A binder for this site on a putative pre-16S rRNA nuclease from an unclassified Chloroflexota bacterium faces a mixed chemical problem. Greasy side chains on strands and helices lie among charged groups and backbone atoms, which are costly to strip of water unless they gain a partner.

The target sequence: MRFLCLDLGRKRIGVAMSDETRLIATPIGTIQVRNQEQVFQEIVRLVETHQAVRLILGLPLRLNGQEGIESNRARTFAADLENYLSIPIDFMDERLTSVEAERIMLEAGVKRNKRRAKIDATAAALILQAYLDAERHSLKG

The starting nanobody, numbered sequentially along its chain: QVQLVETGGGLVQPGGSLRLSCTASGFTSDIFQMTWYRQAPGKQRELVAVIYVAVGYTNYTDSVRGRFTISRDNTKNMVYLQMNSLKPEDTAVYYCNVNNSPSWGQGTQVTVSS

The two are predicted to dock like this:
């Protein structure tokens, strides 16, 4: 059973999907944001098309772990989205994944907003991979 | 048609090294991710290493971490697996994959034995 993951952005939402055995997360693309209804309908379509059983949202906490404007937006987004979905929504702390991804991009010479947009799907996959790894260790532990 | 060709396998003594290569062709979409898997006789295929190509992030299964290195040629659709300090338990057919596709190559046999 597959998990879907979103990395929320104002203009684009990164999308990633797990394999059937939830071993590896793979980037699959982006959703262009025009309005919330359009975004929710595209998410519903992805859930149905891929038979996803759980949706993971990145939670962009501040480096000190406190909630901020961006994490509050994610929680509001999730609350509104729940009305459209029959699968549970769960959160993943982006700090562990997002910090590493940004550090790698800076060292690789990523310089522009277009480069950041190209990596939105990859960021979603790194968030999802961290979630999958944490869940596997918990089940074994 | 998507095609994956793995090369570089062989017979090597424990402690030895091998470098595997994979050429991917026939893809019409962007490549986001390249992986190495392996399958020992009578076992399920298992993940070995992954690279997320847009950011160069790599990860490994615990049993190979520190011994194996995944890399790619940025100008080609090629991925490599440098295998050092090889052990008998690394004996398997090694397969590459792109974007977790259902398409698979024939793989390349790696045998670690005295």
């Amino acid at each position: 059973m597959r998990f879907l993951c979103l990395d929320l952005g104002r203009k684009r939402i990164g999308v990633a999907m797990s394999d059937e055995t939830r071993l590896i997360a793979t980037p699959i693309g982006t959703i262009q944001v025009r309005n919330q209804e359009q975004v929710f309908q595209e998410i519903v379509r992805l859930v149905e098309t891929h038979q996803a059983v759980r949706l993971i949202l990145g939670l962009p906490l501040r480096l000190n772990g406190q909630e901020g404007i961006e994490s509050n937006r994610a929680r509001t987004f999730a609350a509104d989205l729940e009305n459209y979905l029959s699968i549970p929504i769960d959160f993943m702390d982006e700090r562990l994944t997002s910090v590493e991804a940004e550090r790698i991009m800076l060292e690789a010479g990523v310089k522009r907003n277009k480069r950041r947009a190209k990596i939105d799907a990859t960021a979603a996959a790194l968030i999802l991979q961290a979630y999958l790894d944490a869940e596997r260790h918990s089940l074994k532990g | 048609q998507v095609q994956l060709v793995e090369t570089g396998g062989g017979l090597v003594q424990p402690g030895g090294s091998l470098r595997l290569s994979c050429t991917a062709s026939g893809f019409t979409s962007d490549i986001f991710q390249m992986t190495w898997y392996r399958q020992a006789p009578g076992k399920q295929r298992e993940l070995v290493a992954v690279i997320y190509v847009a950011v160069g992030y790599t990860n490994y299964t615990d049993s190979v971490r520190g011994r194996f290195t995944i890399s790619r040629d940025n100008t080609k659709n090629m991925v490599y697996l440098q295998m050092n300090s090889l052990k008998p338990e690394d004996t398997a057919v090694y397969y590459c994959n792109v974007n977790n596709s259902p398409s698979w190559g024939q793989g390349t046999q790696v045998t670690v034995s005295s």

All structures and outcomes here are computed predictions, not laboratory measurements. Each candidate is compared with the parent sequence, the best design up to that point. Swaps are always in the nanobody, and the residues they touch belong to the target.

## Candidate 1: positions 32 and 54

In F32L/A54L, the outgoing Phe32 of CDR1 rests on the target's Pro27, while Ala54 of CDR2 grazes Ile119 and Thr122. The modelled interface improves, and both swaps are kept. Leu32 retains Pro27 and adds Lys118, while Leu54 reaches Arg115 and Lys118. The leucines probably suit the hydrocarbon stems of these charged residues, though neither can be credited alone.

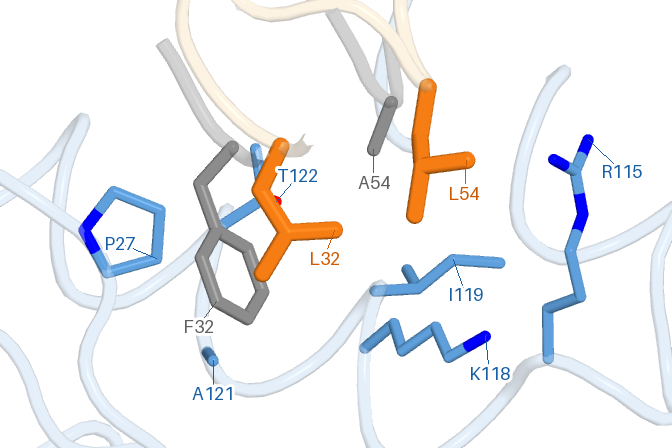
F32L/A54L near Pro27, Arg115 and Lys118, with old side chains gray, new ones orange and target residues blue. In every panel, a dashed line is a polar contact in that particular model; the description keeps to bonds found in a majority of the models.

## Candidate 2: position 33

Q33A removes a CDR1 glutamine that touches Ile24 and hydrogen bonds to Thr26 and the Ala25 backbone. The candidate ranks higher and becomes the parent sequence. Ala33 meets Pro27 and the nanobody shifts, bringing its Leu32 onto Ile28 and Ala121 and its Leu47 onto Asp19. A small side chain apparently allows a fit worth more than the lost hydrogen bonds and a lost salt bridge from binder Asp30 to Lys118.

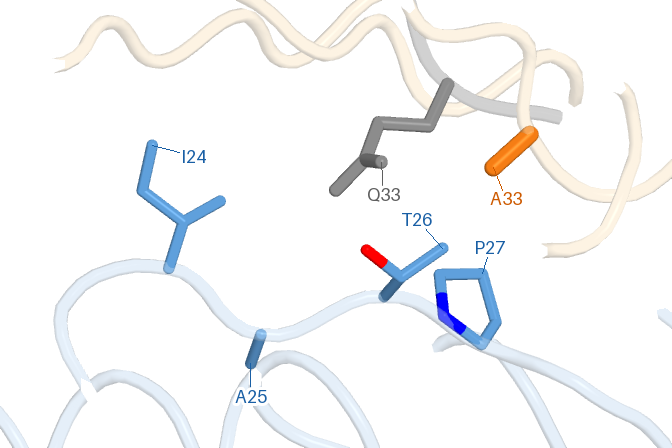
Q33A beside target residues Ile24 through Pro27.

## Candidate 3: positions 33 and 100

A33M/N100D replaces Ala33, which sits on Pro27, and CDR3's Asn100, which touches Met17 and Thr26. The modelled interface deteriorates sharply. Met33 spreads across Ile24, Thr26 and Pro27, while Asp100 keeps only Thr26. The nanobody moves, and despite new salt bridges, Leu32 and Leu47 surrender their recent gains. Bulk at 33 is the likely cause.

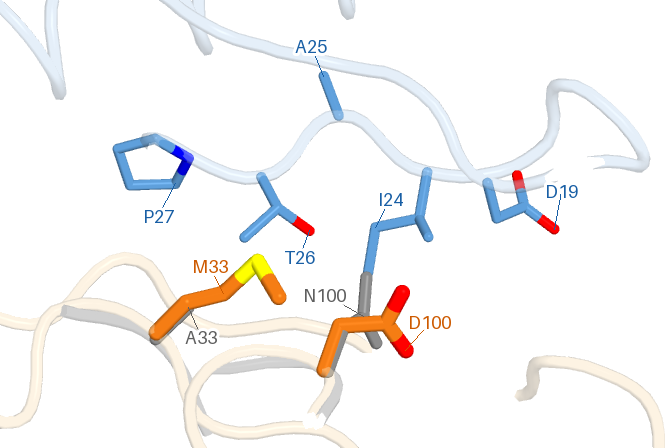
A33M/N100D near Asp19 and Ile24 through Pro27, with the old binder laid onto the new pose.

## Candidate 4: positions 30 and 33

Before D30Q/A33L, Asp30 leans on Lys118 and Ala33 on Pro27. This pair ranks far lower. Gln30 finds no lasting partner, Leu33 meets Ile24 and Thr26, and the same Leu32 and Leu47 contacts vanish as the nanobody shifts. The repetition suggests crowding at 33.

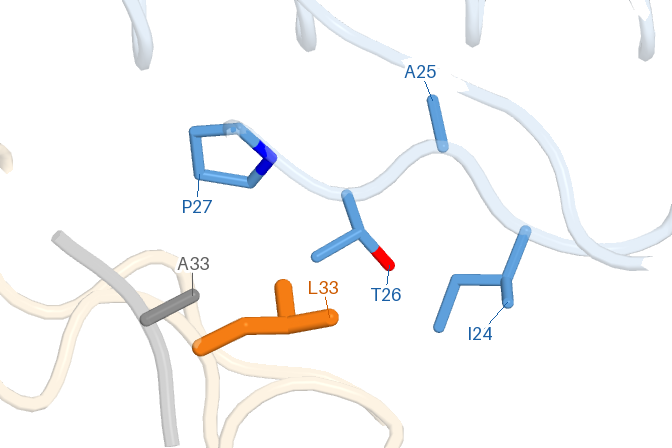
A33L alongside the target's Ile24 through Pro27.

## Candidate 5: positions 33 and 100

A33M/N100F again changes the alanine on Pro27 and the asparagine on Met17 and Thr26. It is predicted to be very harmful. No reliable binding arrangement emerges, so contacts cannot explain the result, although two larger side chains may simply not fit.

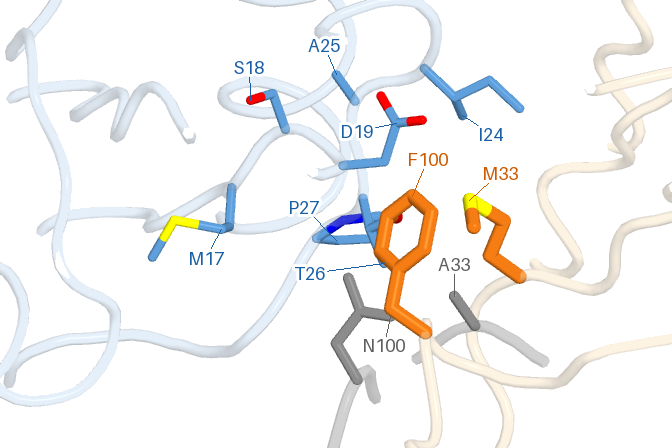
A33M/N100F with target residues Met17, Thr26 and Pro27.

## Candidate 6: positions 29 and 32

S29D/L32N alters Ser29, which has no regular partner, and Leu32, which touches Pro27, Ile28, Lys118 and Ala121. The ranking is about level, so the parent sequence stays. Asp29 remains unengaged, and Asn32 holds only Pro27 and Ala121. Compensation may come from binder Asn100 reaching Ile28 and binder Arg65 leaving the like-charged Arg136.

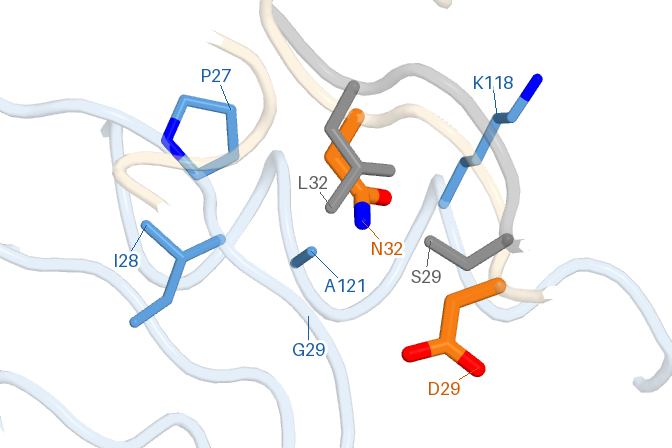
S29D/L32N near the target's Pro27, Ile28, Lys118 and Ala121.

## Candidate 7: positions 52 and 100

Y52W/N100D changes CDR2's Tyr52, which hydrogen bonds to the Ala25 backbone and lies against Ala25, Pro27, Ala125 and Leu126, along with Asn100 on Met17 and Thr26. The pair is predicted to be helpful and is carried forward. Trp52 preserves tyrosine's contacts and adds Thr122, while Asp100 trades its neighbors for a salt bridge with Arg2. Binder Asn99 also gains Ile28. Either the broader ring or the charge pairing could be responsible. Asp100 is evidently acceptable here, which strengthens the suspicion of Met33 in candidate 3.

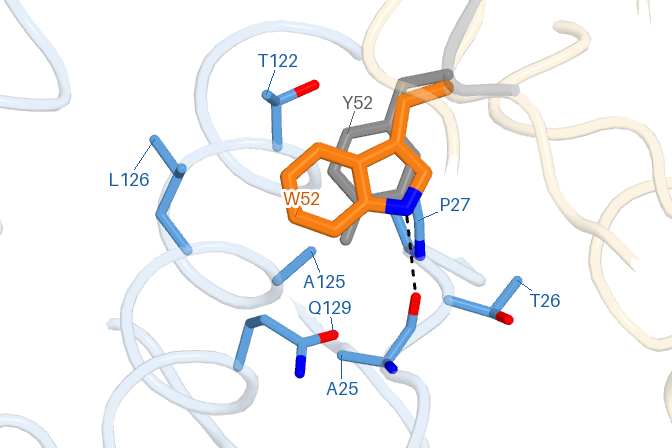
Y52W among the target's Ala25, Pro27, Thr122, Ala125 and Leu126.

## Candidate 8: positions 33 and 50

A33W/V50S replaces Ala33 against Pro27 and CDR2's Val50 against Ile24. The candidate ranks much lower, with no dependable pose to inspect. Tryptophan plausibly overfills position 33, and serine may also cover Ile24 poorly.

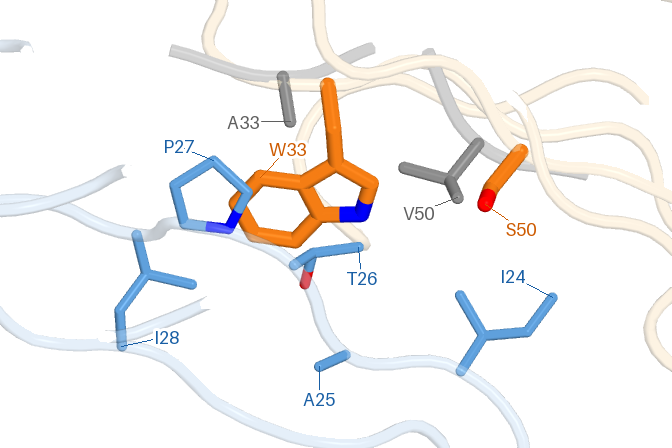
A33W/V50S beside target residues Ile24 through Ile28.

## Candidate 9: positions 35 and 100

T35I/D100E involves Thr35, which only brushes Thr26, and Asp100, the partner of Arg2. The swaps are predicted to be harmless but bring no gain, and are not kept. Ile35 settles on Thr26, while Glu100 preserves the salt bridge and adds Thr26 and Ile28. Either acid seems adequate, and the extra contacts leave the ranking unmoved.

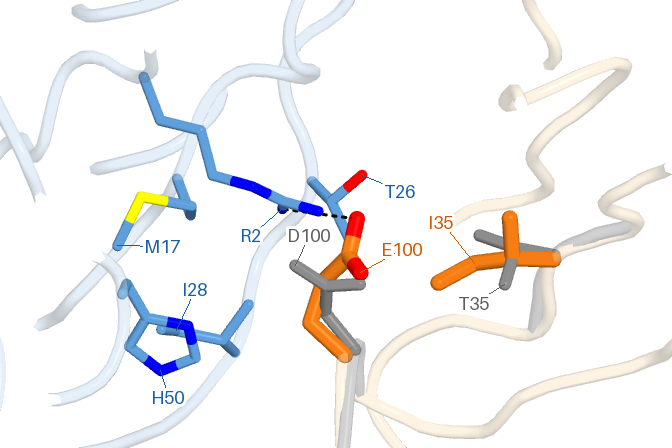
T35I/D100E near the target's Arg2, Thr26 and Ile28.

## Candidate 10: positions 31 and 50

With I31D/V50Q, the departing Ile31 skims Lys118 and Val50 rests on Ile24. The modelled interface deteriorates badly. Asp31 has no stable contact, while Gln50 keeps Ile24 and hydrogen bonds to Thr26. Binder Asp30, Leu32 and Asn99 each lose a contact. As in candidate 8, a polar residue at 50 may suit the greasy Ile24 poorly, though neither candidate isolates it.

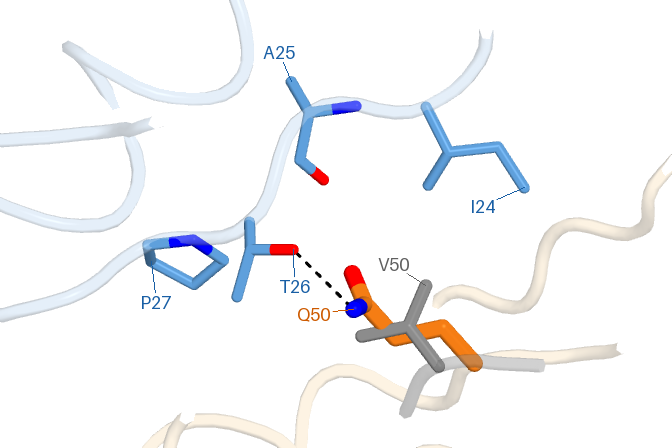
V50Q next to the target's Ile24 and Thr26.

## Candidate 11: positions 54 and 99

L54W/N99Y exchanges Leu54, by now nestled among Met105, Val110, Lys118 and Ile119, and Asn99, which touches Ile28. The pair ranks far below the parent sequence. Tyr99 still meets Ile28, but Trp54 keeps only Lys118, and binder Leu32 loses Ala121. The rigid ring probably cannot enter the hydrophobic nook that leucine fills.

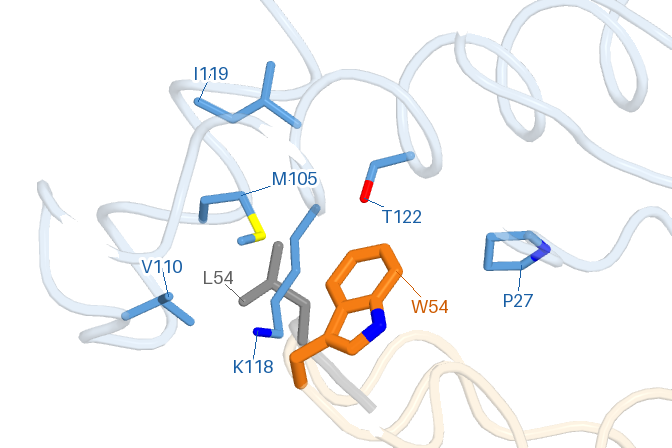
L54W with target residues Met105, Val110, Lys118 and Ile119.

## Candidate 12: position 30

D30N takes the charge off the aspartate lying against Lys118. The modelled interface is essentially unchanged, and the parent sequence stands. Asn30 makes the same contact, suggesting that the charge contributes little.

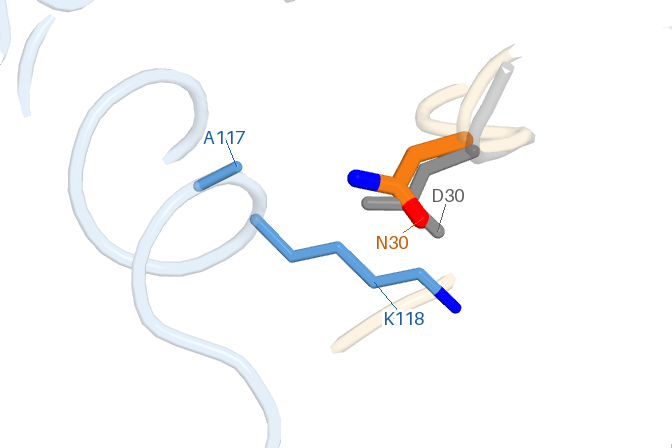
D30N beside the target's Ala117 and Lys118.

## Candidate 13: positions 30 and 31

D30E/I31E puts glutamates where Asp30 touches Lys118 and Ile31 grazes it. The candidate ranks about the same and is set aside. Both contacts persist without a salt bridge forming, perhaps because this edge stays exposed to water. The tolerance of an acid at 31 points further toward Gln50 in candidate 10.

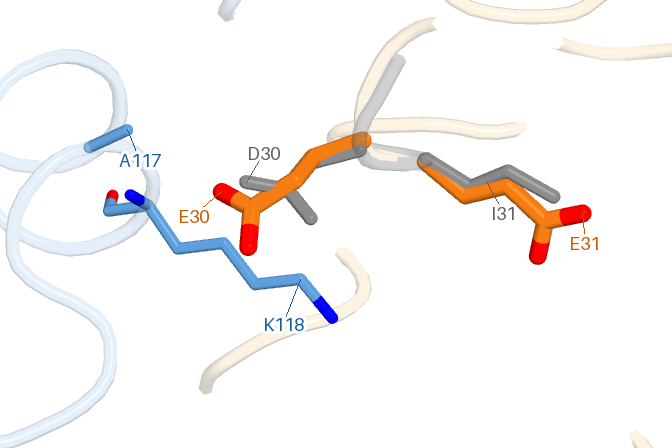
D30E/I31E near the target's Ala117 and Lys118.

## Candidate 14: positions 35 and 55

T35N/V55S changes Thr35, at the fringe of Thr26, and Val55, which now contacts Ile104, Met105, Ala108 and Thr122. The swaps are predicted to be harmful. Asn35 remains marginal, Ser55 retains only Ile104, and neighboring Leu54 loses Met105 and Val110. Reduced hydrophobic cover on the target's helices is the likeliest explanation.

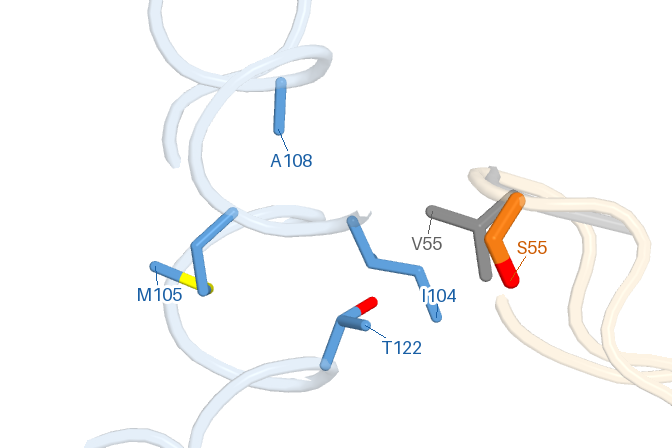
V55S among the target's Ile104, Met105, Ala108 and Thr122.

## Candidate 15: position 57

Y57F removes the hydroxyl from a CDR2 tyrosine that by now only brushes Gln129. The swap is predicted to be neutral and is not adopted. Phe57 has no consistent partner, so the hydroxyl appears dispensable.

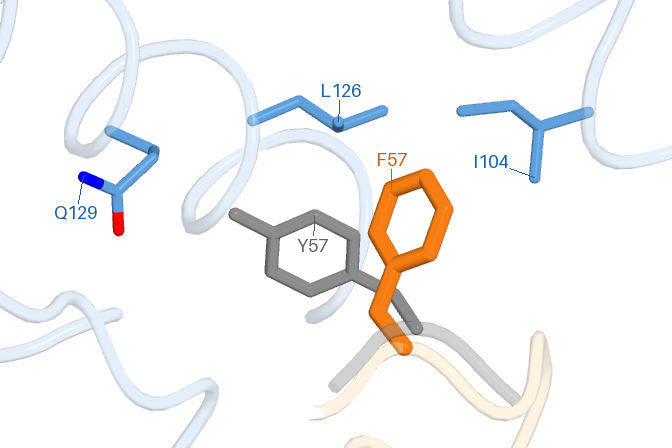
Y57F near the target's Ile104, Leu126 and Gln129.

## What the predictions favor

The best design is candidate 7, carrying F32L/Q33A/Y52W/A54L/N100D. It ranks far above the start, with a confidently modelled interface.

Its sequence: QVQLVETGGGLVQPGGSLRLSCTASGFTSDILAMTWYRQAPGKQRELVAVIWVLVGYTNYTDSVRGRFTISRDNTKNMVYLQMNSLKPEDTAVYYCNVNDSPSWGQGTQVTVSS

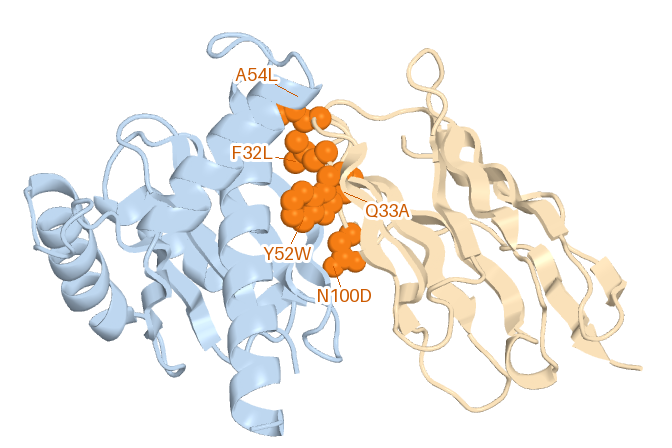
The final complex, with the target pale blue, the binder pale orange and side chains that differ from the start as orange spheres.

The predictions favor a close, largely hydrophobic fit. The clearest preference is for a small residue at binder position 33, facing the target's Pro27: alanine outranks glutamine, and every candidate with something larger there fares much worse. In CDR2, they favor an aromatic at 52 that also hydrogen bonds to the Ala25 backbone, with aliphatic residues at 50 for Ile24 and at 54 and 55 for the patch around Met105. An acid at 100 suits Arg2. Leu32 makes broad contact, although asparagine appears tolerable, and positions 30, 31 and 57 accept some variation.

The patterns to avoid, all inferred from paired swaps, are bulk at 33, polar residues at 50 or 55, and large rings at 54 and 99 together. Extra hydrogen bonds or salt bridges are not predicted to make up for disturbed packing.